The starting design is a 76-residue minibinder against a small secreted protein from the fungal group Leotiomyceta. All structures and outcomes here are computed predictions, and none has been tested experimentally.

Target sequence: MQISQLLLATGLFASSILAAPITSSDWTILDMKCVCNGKNTSCTWTFGIDSGLGTTDCTFIVEASDASHANGGPSTCGAYTVSSGWSGEFDPTNGFTTLSVANEETGQIIWPAYTDEQLADGNVVKPDQSYAPTAFP

Starting design: GLTPLEAIILQAKRLLKTLLRIMKKRRDDMTREEAEKVIEGYAESLIDSLGFDLGMSKEEAIKKIVEAVMEWLESQ

A model of the two together, with the target as the first chain:
Amino acid sequence: MQISQLLLATGLFASSILAAPITSSDWTILDMKCVCNGKNTSCTWTFGIDSGLGTTDCTFIVEASDASHANGGPSTCGAYTVSSGWSGEFDPTNGFTTLSVANEETGQIIWPAYTDEQLADGNVVKPDQSYAPTAFP
Amino acid sequence: GLTPLEAIILQAKRLLKTLLRIMKKRRDDMTREEAEKVIEGYAESLIDSLGFDLGMSKEEAIKKIVEAVMEWLESQ
């Protein structure tokens, strides 16, 4: 009962935190990459979406003047609707892009986010990033 | 420029507008509780993904983001 039982109870509380999203698998964004042309008028985003039940391959294109700092989508990628937006308000020389990746059929969404530094030079982002999907009505 | 927290709040407003357009095909609006949960999910995702120094705990940052976005949403 003494210290051992208290540690087990504390461990159970920590386990309950790990078990909070029991009803859904995390989605993993695989091999995220953004490659822009030399004039920066077109950026191609390529990535996989692994829901735990399968993988969907995405190619998502943003065309704009200053395309690496533009908003993109909506675009369909298998069961998913994908949009993106760039922010430089904190640091215009190293901004960040947030994607919306939504499955409208299941009412689930994630918001993957990447800094300009992570995406630099068309590098594939490693390690792959995982997100707990959020339900939306 | 903005602080990292302010930039995240601004992005949360933009992304919430996008989600509300998606939802209009299915229903008219979110409840307050539904909106808070979505904004919490957004805030946690950005804080964890971007690794910015926010000058506060993750829990405090999420609370401030939710409060700011909910106040803005209710003023619309």
């Amino acid at each position: 009962m003494q210290i051992s039982q208290l540690l087990l109870a504390t461990g159970l509380f920590a386990s309950s935190i790990l078990a909070a999203p029991i009803t859904s698998s995390d989605w993993t964004i695989l091999d995220m990459k953004c490659v822009c042309n030399g004039k920066n008028t077109s950026c191609t985003w390529t990535f996989g979406i692994d829901s735990g039940l399968g993988t969907t391959d995405c190619t998502f294109i943003v065309e704009a003047s200053d395309a690496s700092h533009a908003n993109g989508g909506p675009s369909t990628c298998g069961a998913y609707t994908v949009s993106s937006g760039w922010s430089g308000e904190f640091d215009p020389t190293n901004g960040f892009t947030t994607l919306s990746v939504a499955n409208e059929e299941t009412g689930q969404i994630i918001w993957p986010a990447y800094t300009d530094e992570q995406l630099a030079d068309g590098n594939v982002v490693k390690p792959d990033q995982s997100y707990a999907p959020t339900a939306f009505p | 420029g903005l602080t990292p927290l302010e930039a995240i709040i601004l992005q949360a407003k933009r992304l919430l507008k996008t989600l509300l357009r998606i939802m209009k095909k299915r229903r008219d609006d979110m409840t307050r509780e539904e909106a808070e949960k979505v904004i919490e999910g957004y805030a946690e995702s950005l804080i964890d993904s971007l690794g910015f120094d926010l000058g506060m705990s993750k829990e405090e940052a999420i609370k401030k983001i939710v409060e700011a976005v909910m106040e803005w949403l209710e003023s619309q």

The binder lays two helices across the target's strands and loops. At one end, binder L2, P4, A7, L50 and F52 gather around target E89, F90 and F96, and binder R14 forms a salt bridge with E89. In the middle, the second helix runs past target W111 and A113. At the other end, the last turns of the first helix and the following loop meet target E104, F136 and P137.

Each candidate changes the template, meaning the best design so far, and is compared with it. The starting design is the first template, and changes always refer to binder residues.

## Candidate 1: R14->K and S45->L

Binder R14 pairs with target E89, while S45 hydrogen-bonds to the backbone of target W111. With both replaced, the candidate ranks far lower. No reliable binding pose emerges, so new contacts cannot be read. Leucine cannot make serine's side-chain hydrogen bond, and lysine has a shorter reach than arginine; either could contribute.

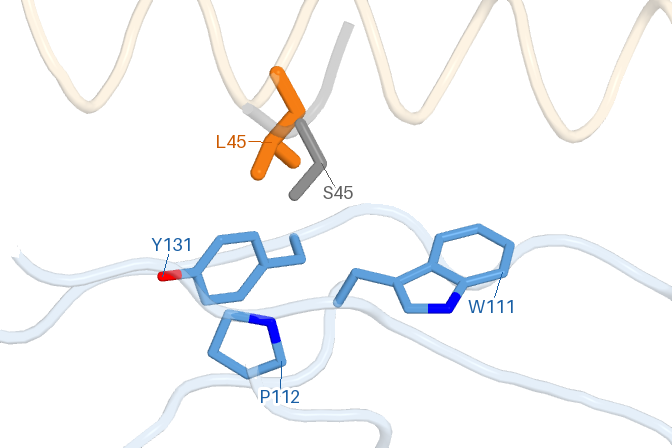
S45->L beside target W111, P112 and Y131, with the old side chain gray, the new one orange and target residues blue. The close-ups each come from a single predicted structure, whose polar contacts are dashed; the text counts only contacts that most of the models share.

## Candidate 2: Q11->W

Binder Q11 hydrogen-bonds to the backbone of target G85 and rests against F96. Tryptophan here is predicted to impair binding severely. It lies on target G85, W86 and S87 without that bond, and farther along the helix, binder I22 and R26 lose their hold on target E104. The bulky ring may shift the whole helix.

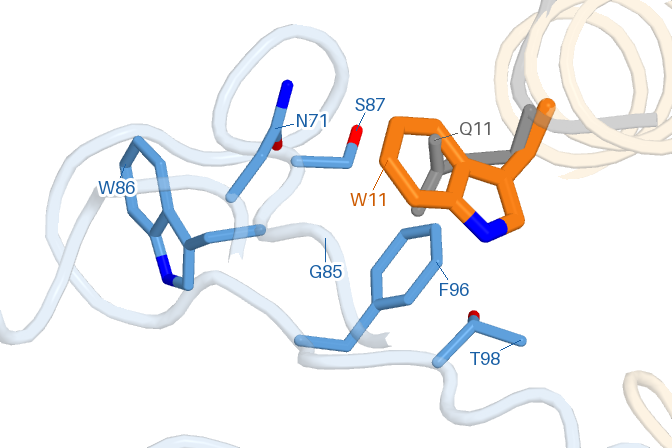
Q11->W with target G85, W86, S87, F96 and T98.

## Candidate 3: L2->I and L50->S

Binder L2 touches target E89 and shares a backbone hydrogen bond with it, while L50 sits against target F96, A113 and Y114. Predicted affinity decreases sharply, and the binder cannot be placed with confidence. A small polar serine probably suits that largely aromatic patch poorly, though the two changes are not separated.

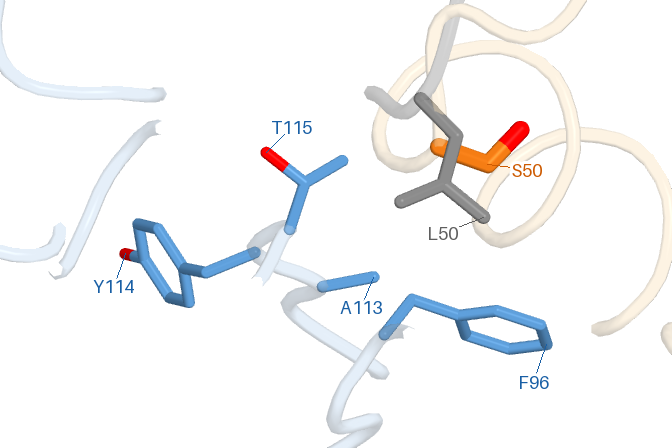
L50->S with target F96, A113, Y114 and T115.

## Candidate 4: D29->S

Binder D29 lies in the loop after the first helix and has no lasting contact with the target. Serine is predicted to improve binding, and this candidate becomes the template. S29 also stays clear of the target, and binder M30 loses contact with target P137. The contacts do not explain the gain; an effect on loop shape or charge is possible.

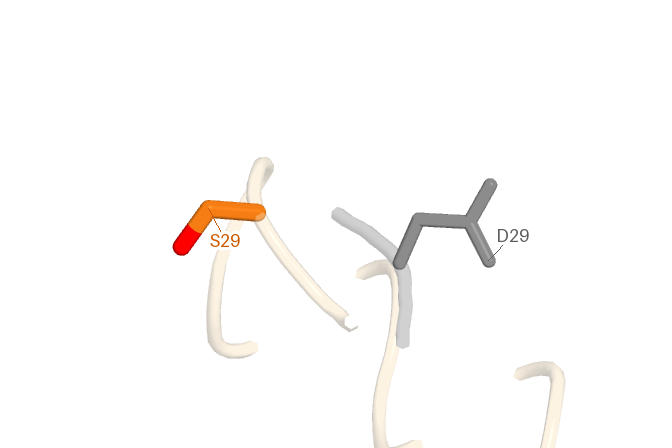
D29->S with the old binder laid onto the new pose and no target residue near enough to draw.

## Candidate 5: L2->V

Binder L2 meets target E89 through both packing and a backbone hydrogen bond. With valine, predicted affinity is about the same, and the template stays. V2 touches target E89 and F90 without the bond, while binder Q11 gains a hydrogen bond to target T98. These shifts may offset each other.

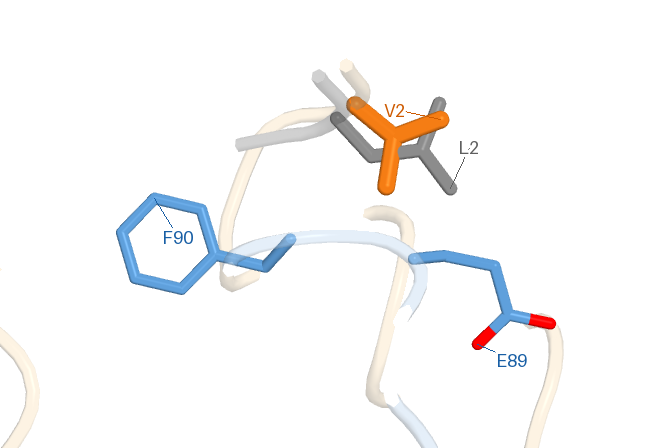
L2->V beside target E89 and F90.

## Candidate 6: S45->M

Binder S45 sits against target W111 and hydrogen-bonds to its backbone. The methionine variant is predicted to bind much worse. M45 reaches target I110, W111 and Y131, but the hydrogen bond is gone. Extra nonpolar contact apparently cannot replace a small polar group here, which also fits the leucine in candidate 1.

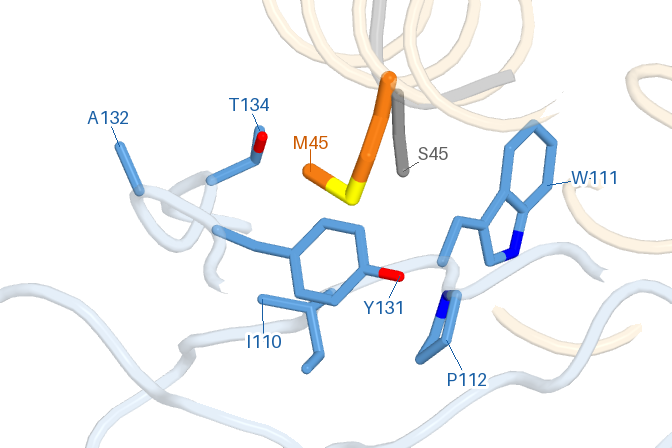
S45->M with target I110, W111, P112 and Y131.

## Candidate 7: G1->Y and S49->L

Binder G1 only grazes target E89, and S49 rests on target A113. Enlarging both ranks far lower. Y1 reaches target P92 and L49 still meets A113, but binder L50 loses A113 and S45 no longer packs against target W111. Leucine may wedge the second helix away, although tyrosine could share the blame.

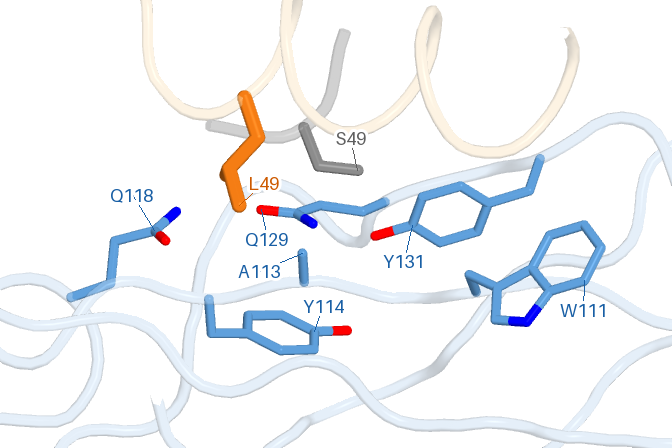
S49->L with target W111, A113, Y114 and Y131.

## Candidate 8: G41->M and L50->V

Binder G41 lightly brushes target W111 and T134, while L50 contacts target F96, A113 and Y114. Together the changes are predicted to impair binding greatly. M41 lies on target T134, and V50 keeps F96 but trades A113 and Y114 for T115. Binder S45 and L46 also lose packing against target W111 and A113, respectively. Valine may be too short for this patch, but its effect is not isolated.

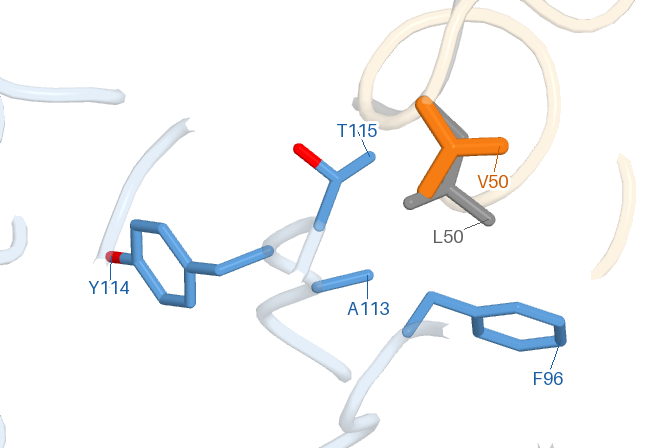
L50->V with target F96, A113, Y114 and T115.

## Candidate 9: L19->V

In the template, binder L19 touches target I109 and F136. Shortening it leaves the ranking about level, and the change is not kept. V19 contacts target I109 and W111, while binder V38 loses W111. This hydrophobic patch seems able to accommodate either aliphatic side chain.

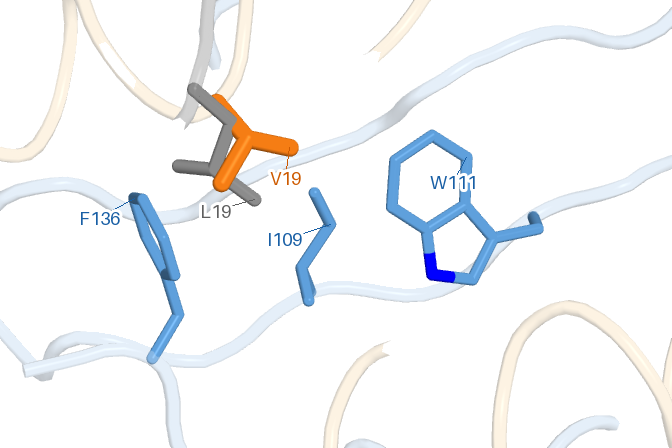
L19->V among target I109, W111 and F136.

## Candidate 10: E34->R

Binder E34, early in the second helix, leans on target P137. When its charge is reversed, predicted affinity decreases. R34 still touches P137, and binder R26 even gains a salt bridge with target E104, so the contacts give no clear reason. Another positive charge near the binder's basic K24 to R27 stretch may be unfavorable.

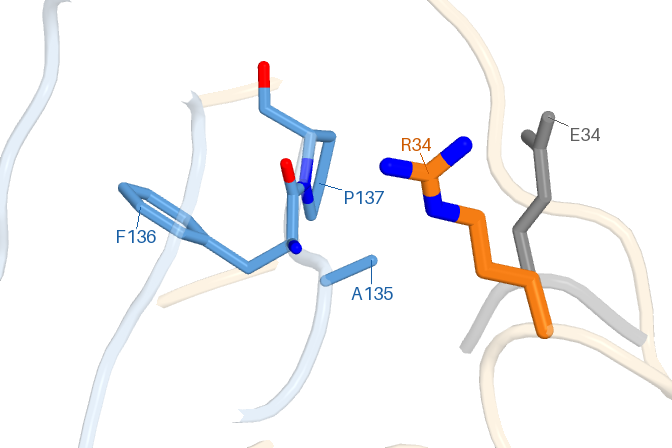
E34->R near target A135, F136 and P137.

## Candidate 11: L10->K and Y42->I

Binder L10 lies against the acidic target E89, and Y42 against target W111. This candidate is predicted to bind better and becomes the template, carrying both changes along with S29. K10 forms a salt bridge with E89 as binder R14 loses its own, and I42 keeps the W111 contact. Binder Q11 moves its hydrogen bond from target G85 to T98. Lysine plausibly suits an acidic neighbor, and isoleucine may fit more compactly, but neither can be credited alone.

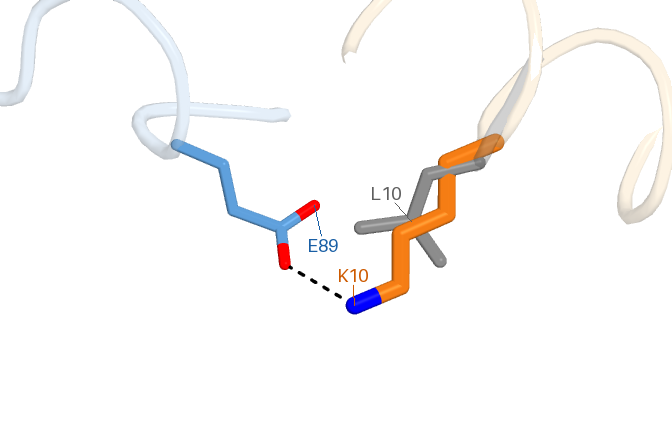
L10->K beside target E89.

## Candidate 12: K10->E and Q11->R

Binder K10 pairs with target E89, while Q11 touches target S87 and F96 and hydrogen-bonds to T98. Predicted affinity hardly moves, so the template is retained. E10 makes little contact with E89, but binder R14 resumes its salt bridge. R11 hydrogen-bonds to target S87 and the W86 backbone. These replacement interactions may cushion the charge reversal.

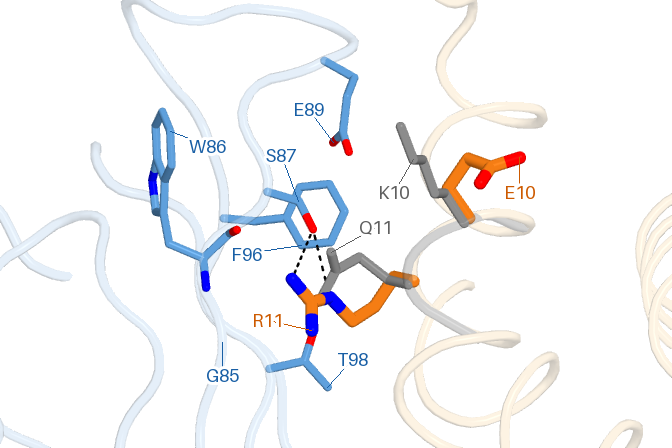
Q11->R and K10->E with target G85, W86, S87, E89, F96 and T98.

## Candidate 13: G1->D and E34->S

Binder G1 and E34 now make only glancing contact with target E89 and P137, respectively. The candidate ranks about the same and is not carried forward. D1 skims target E89, F90 and P92, while S34 settles against P137. Both positions appear peripheral enough to accept these small polar residues.

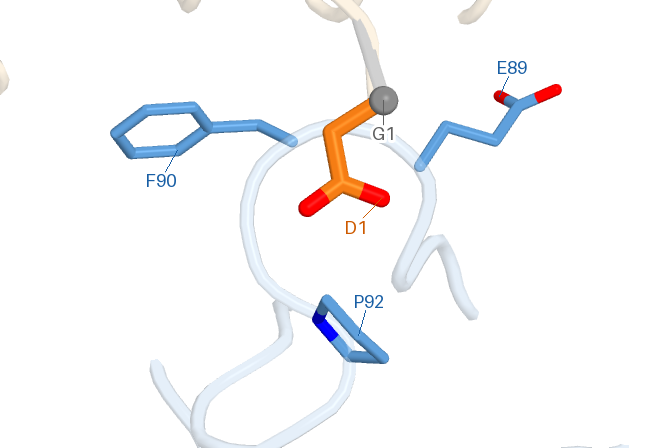
G1->D near target E89, F90 and P92.

## Candidate 14: L15->N and K24->G

Binder L15 contacts target T98 and W111, whereas K24 has no consistent partner on the target. Predicted binding is essentially unchanged, and the template stands. N15 keeps W111 but not T98. Binder Q11 loses its bond to T98, while R14 regains target E89. Position 15 seems not to depend strictly on a hydrophobic side chain.

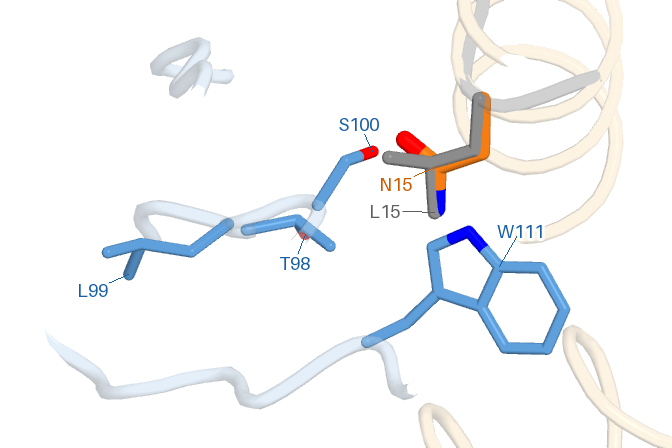
L15->N with target T98, L99, S100 and W111.

## Candidate 15: V38->D

Binder V38, on the second helix, sits against target W111. Aspartate here is predicted to impair binding. D38 makes only faint contact with target W111, T134 and A135. The likely cost is lost hydrophobic packing, along with a charge that prefers water placed beside an aromatic ring.

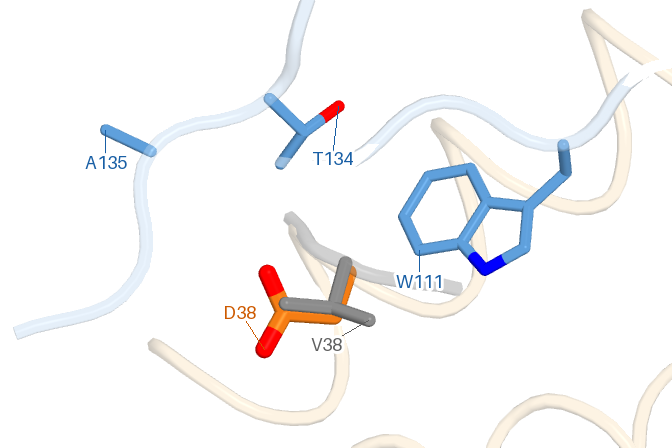
V38->D near target W111, T134 and A135.

## Candidate 16: G41->Y

Binder G41 scarcely reaches target W111 and T134. Tyrosine ranks about level with it and is not adopted. Y41 rests on T134, and binder R26 gains contact with target F136. There seems to be room for bulk here, which points toward L50->V as the problem in candidate 8, although that used a different template and methionine at position 41.

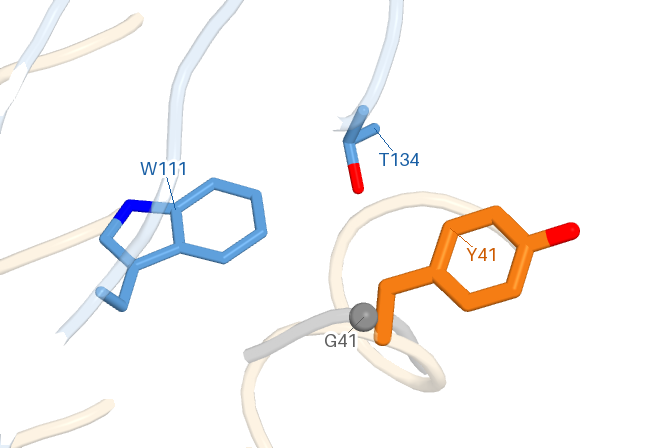
G41->Y beside target W111 and T134.

## Candidate 17: L15->Q and I22->L

Binder L15 touches target T98 and W111, and I22 touches target E104 and F136. Predicted affinity holds roughly steady, and neither change is kept. Q15 retains both partners, while L22 keeps E104 and exchanges F136 for target T81. Binder Q11 again loses its bond to T98. As with asparagine, a medium-sized amide appears acceptable at position 15.

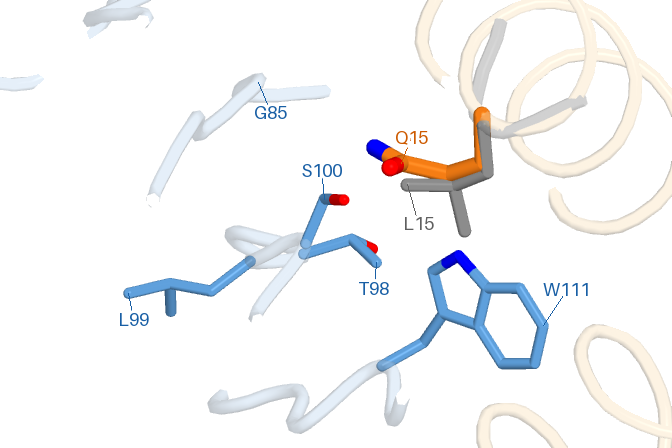
L15->Q with target G85, T98, L99, S100 and W111.

## The resulting design and the target's preferences

The best design overall is candidate 11, which carries L10->K, D29->S and Y42->I. It ranks far higher than the starting design, and its interface is predicted with confidence.

Final sequence: GLTPLEAIIKQAKRLLKTLLRIMKKRRDSMTREEAEKVIEGIAESLIDSLGFDLGMSKEEAIKKIVEAVMEWLESQ

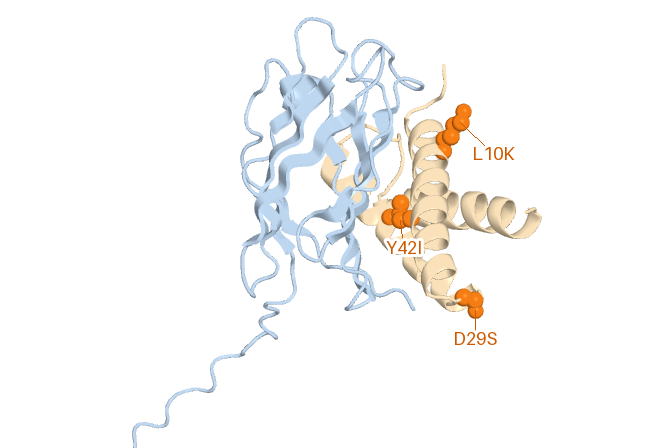
The final complex, with the target pale blue, the binder pale orange and side chains that differ from the start as orange spheres.

The predictions favor a second helix that fits closely along target W111 to Y114. Binder positions 38 and 42 do well with aliphatic side chains against W111, and position 45 with a serine that bonds to its backbone. Paired changes suggest, less firmly, keeping binder position 49 small and retaining L50 against target F96, A113 and Y114. Binder P4, A7 and F52 cover target F90 and F96, but no candidate varies them.

On the first helix, the predictions favor a flexible hydrogen-bonding residue, glutamine or arginine, at position 11, and are consistent with a positive charge at either 10 or 14 facing target E89. Aliphatic residues at binder 19 and 22 suit the region around target F136, and serine is preferred to aspartate at loop position 29. Binder positions 2, 15 and 41 allow some variation.

The binder changes to avoid are tryptophan at 11, a large nonpolar residue at 45, aspartate at 38 and arginine at 34, and probably added bulk at 49 or a shorter side chain at 50.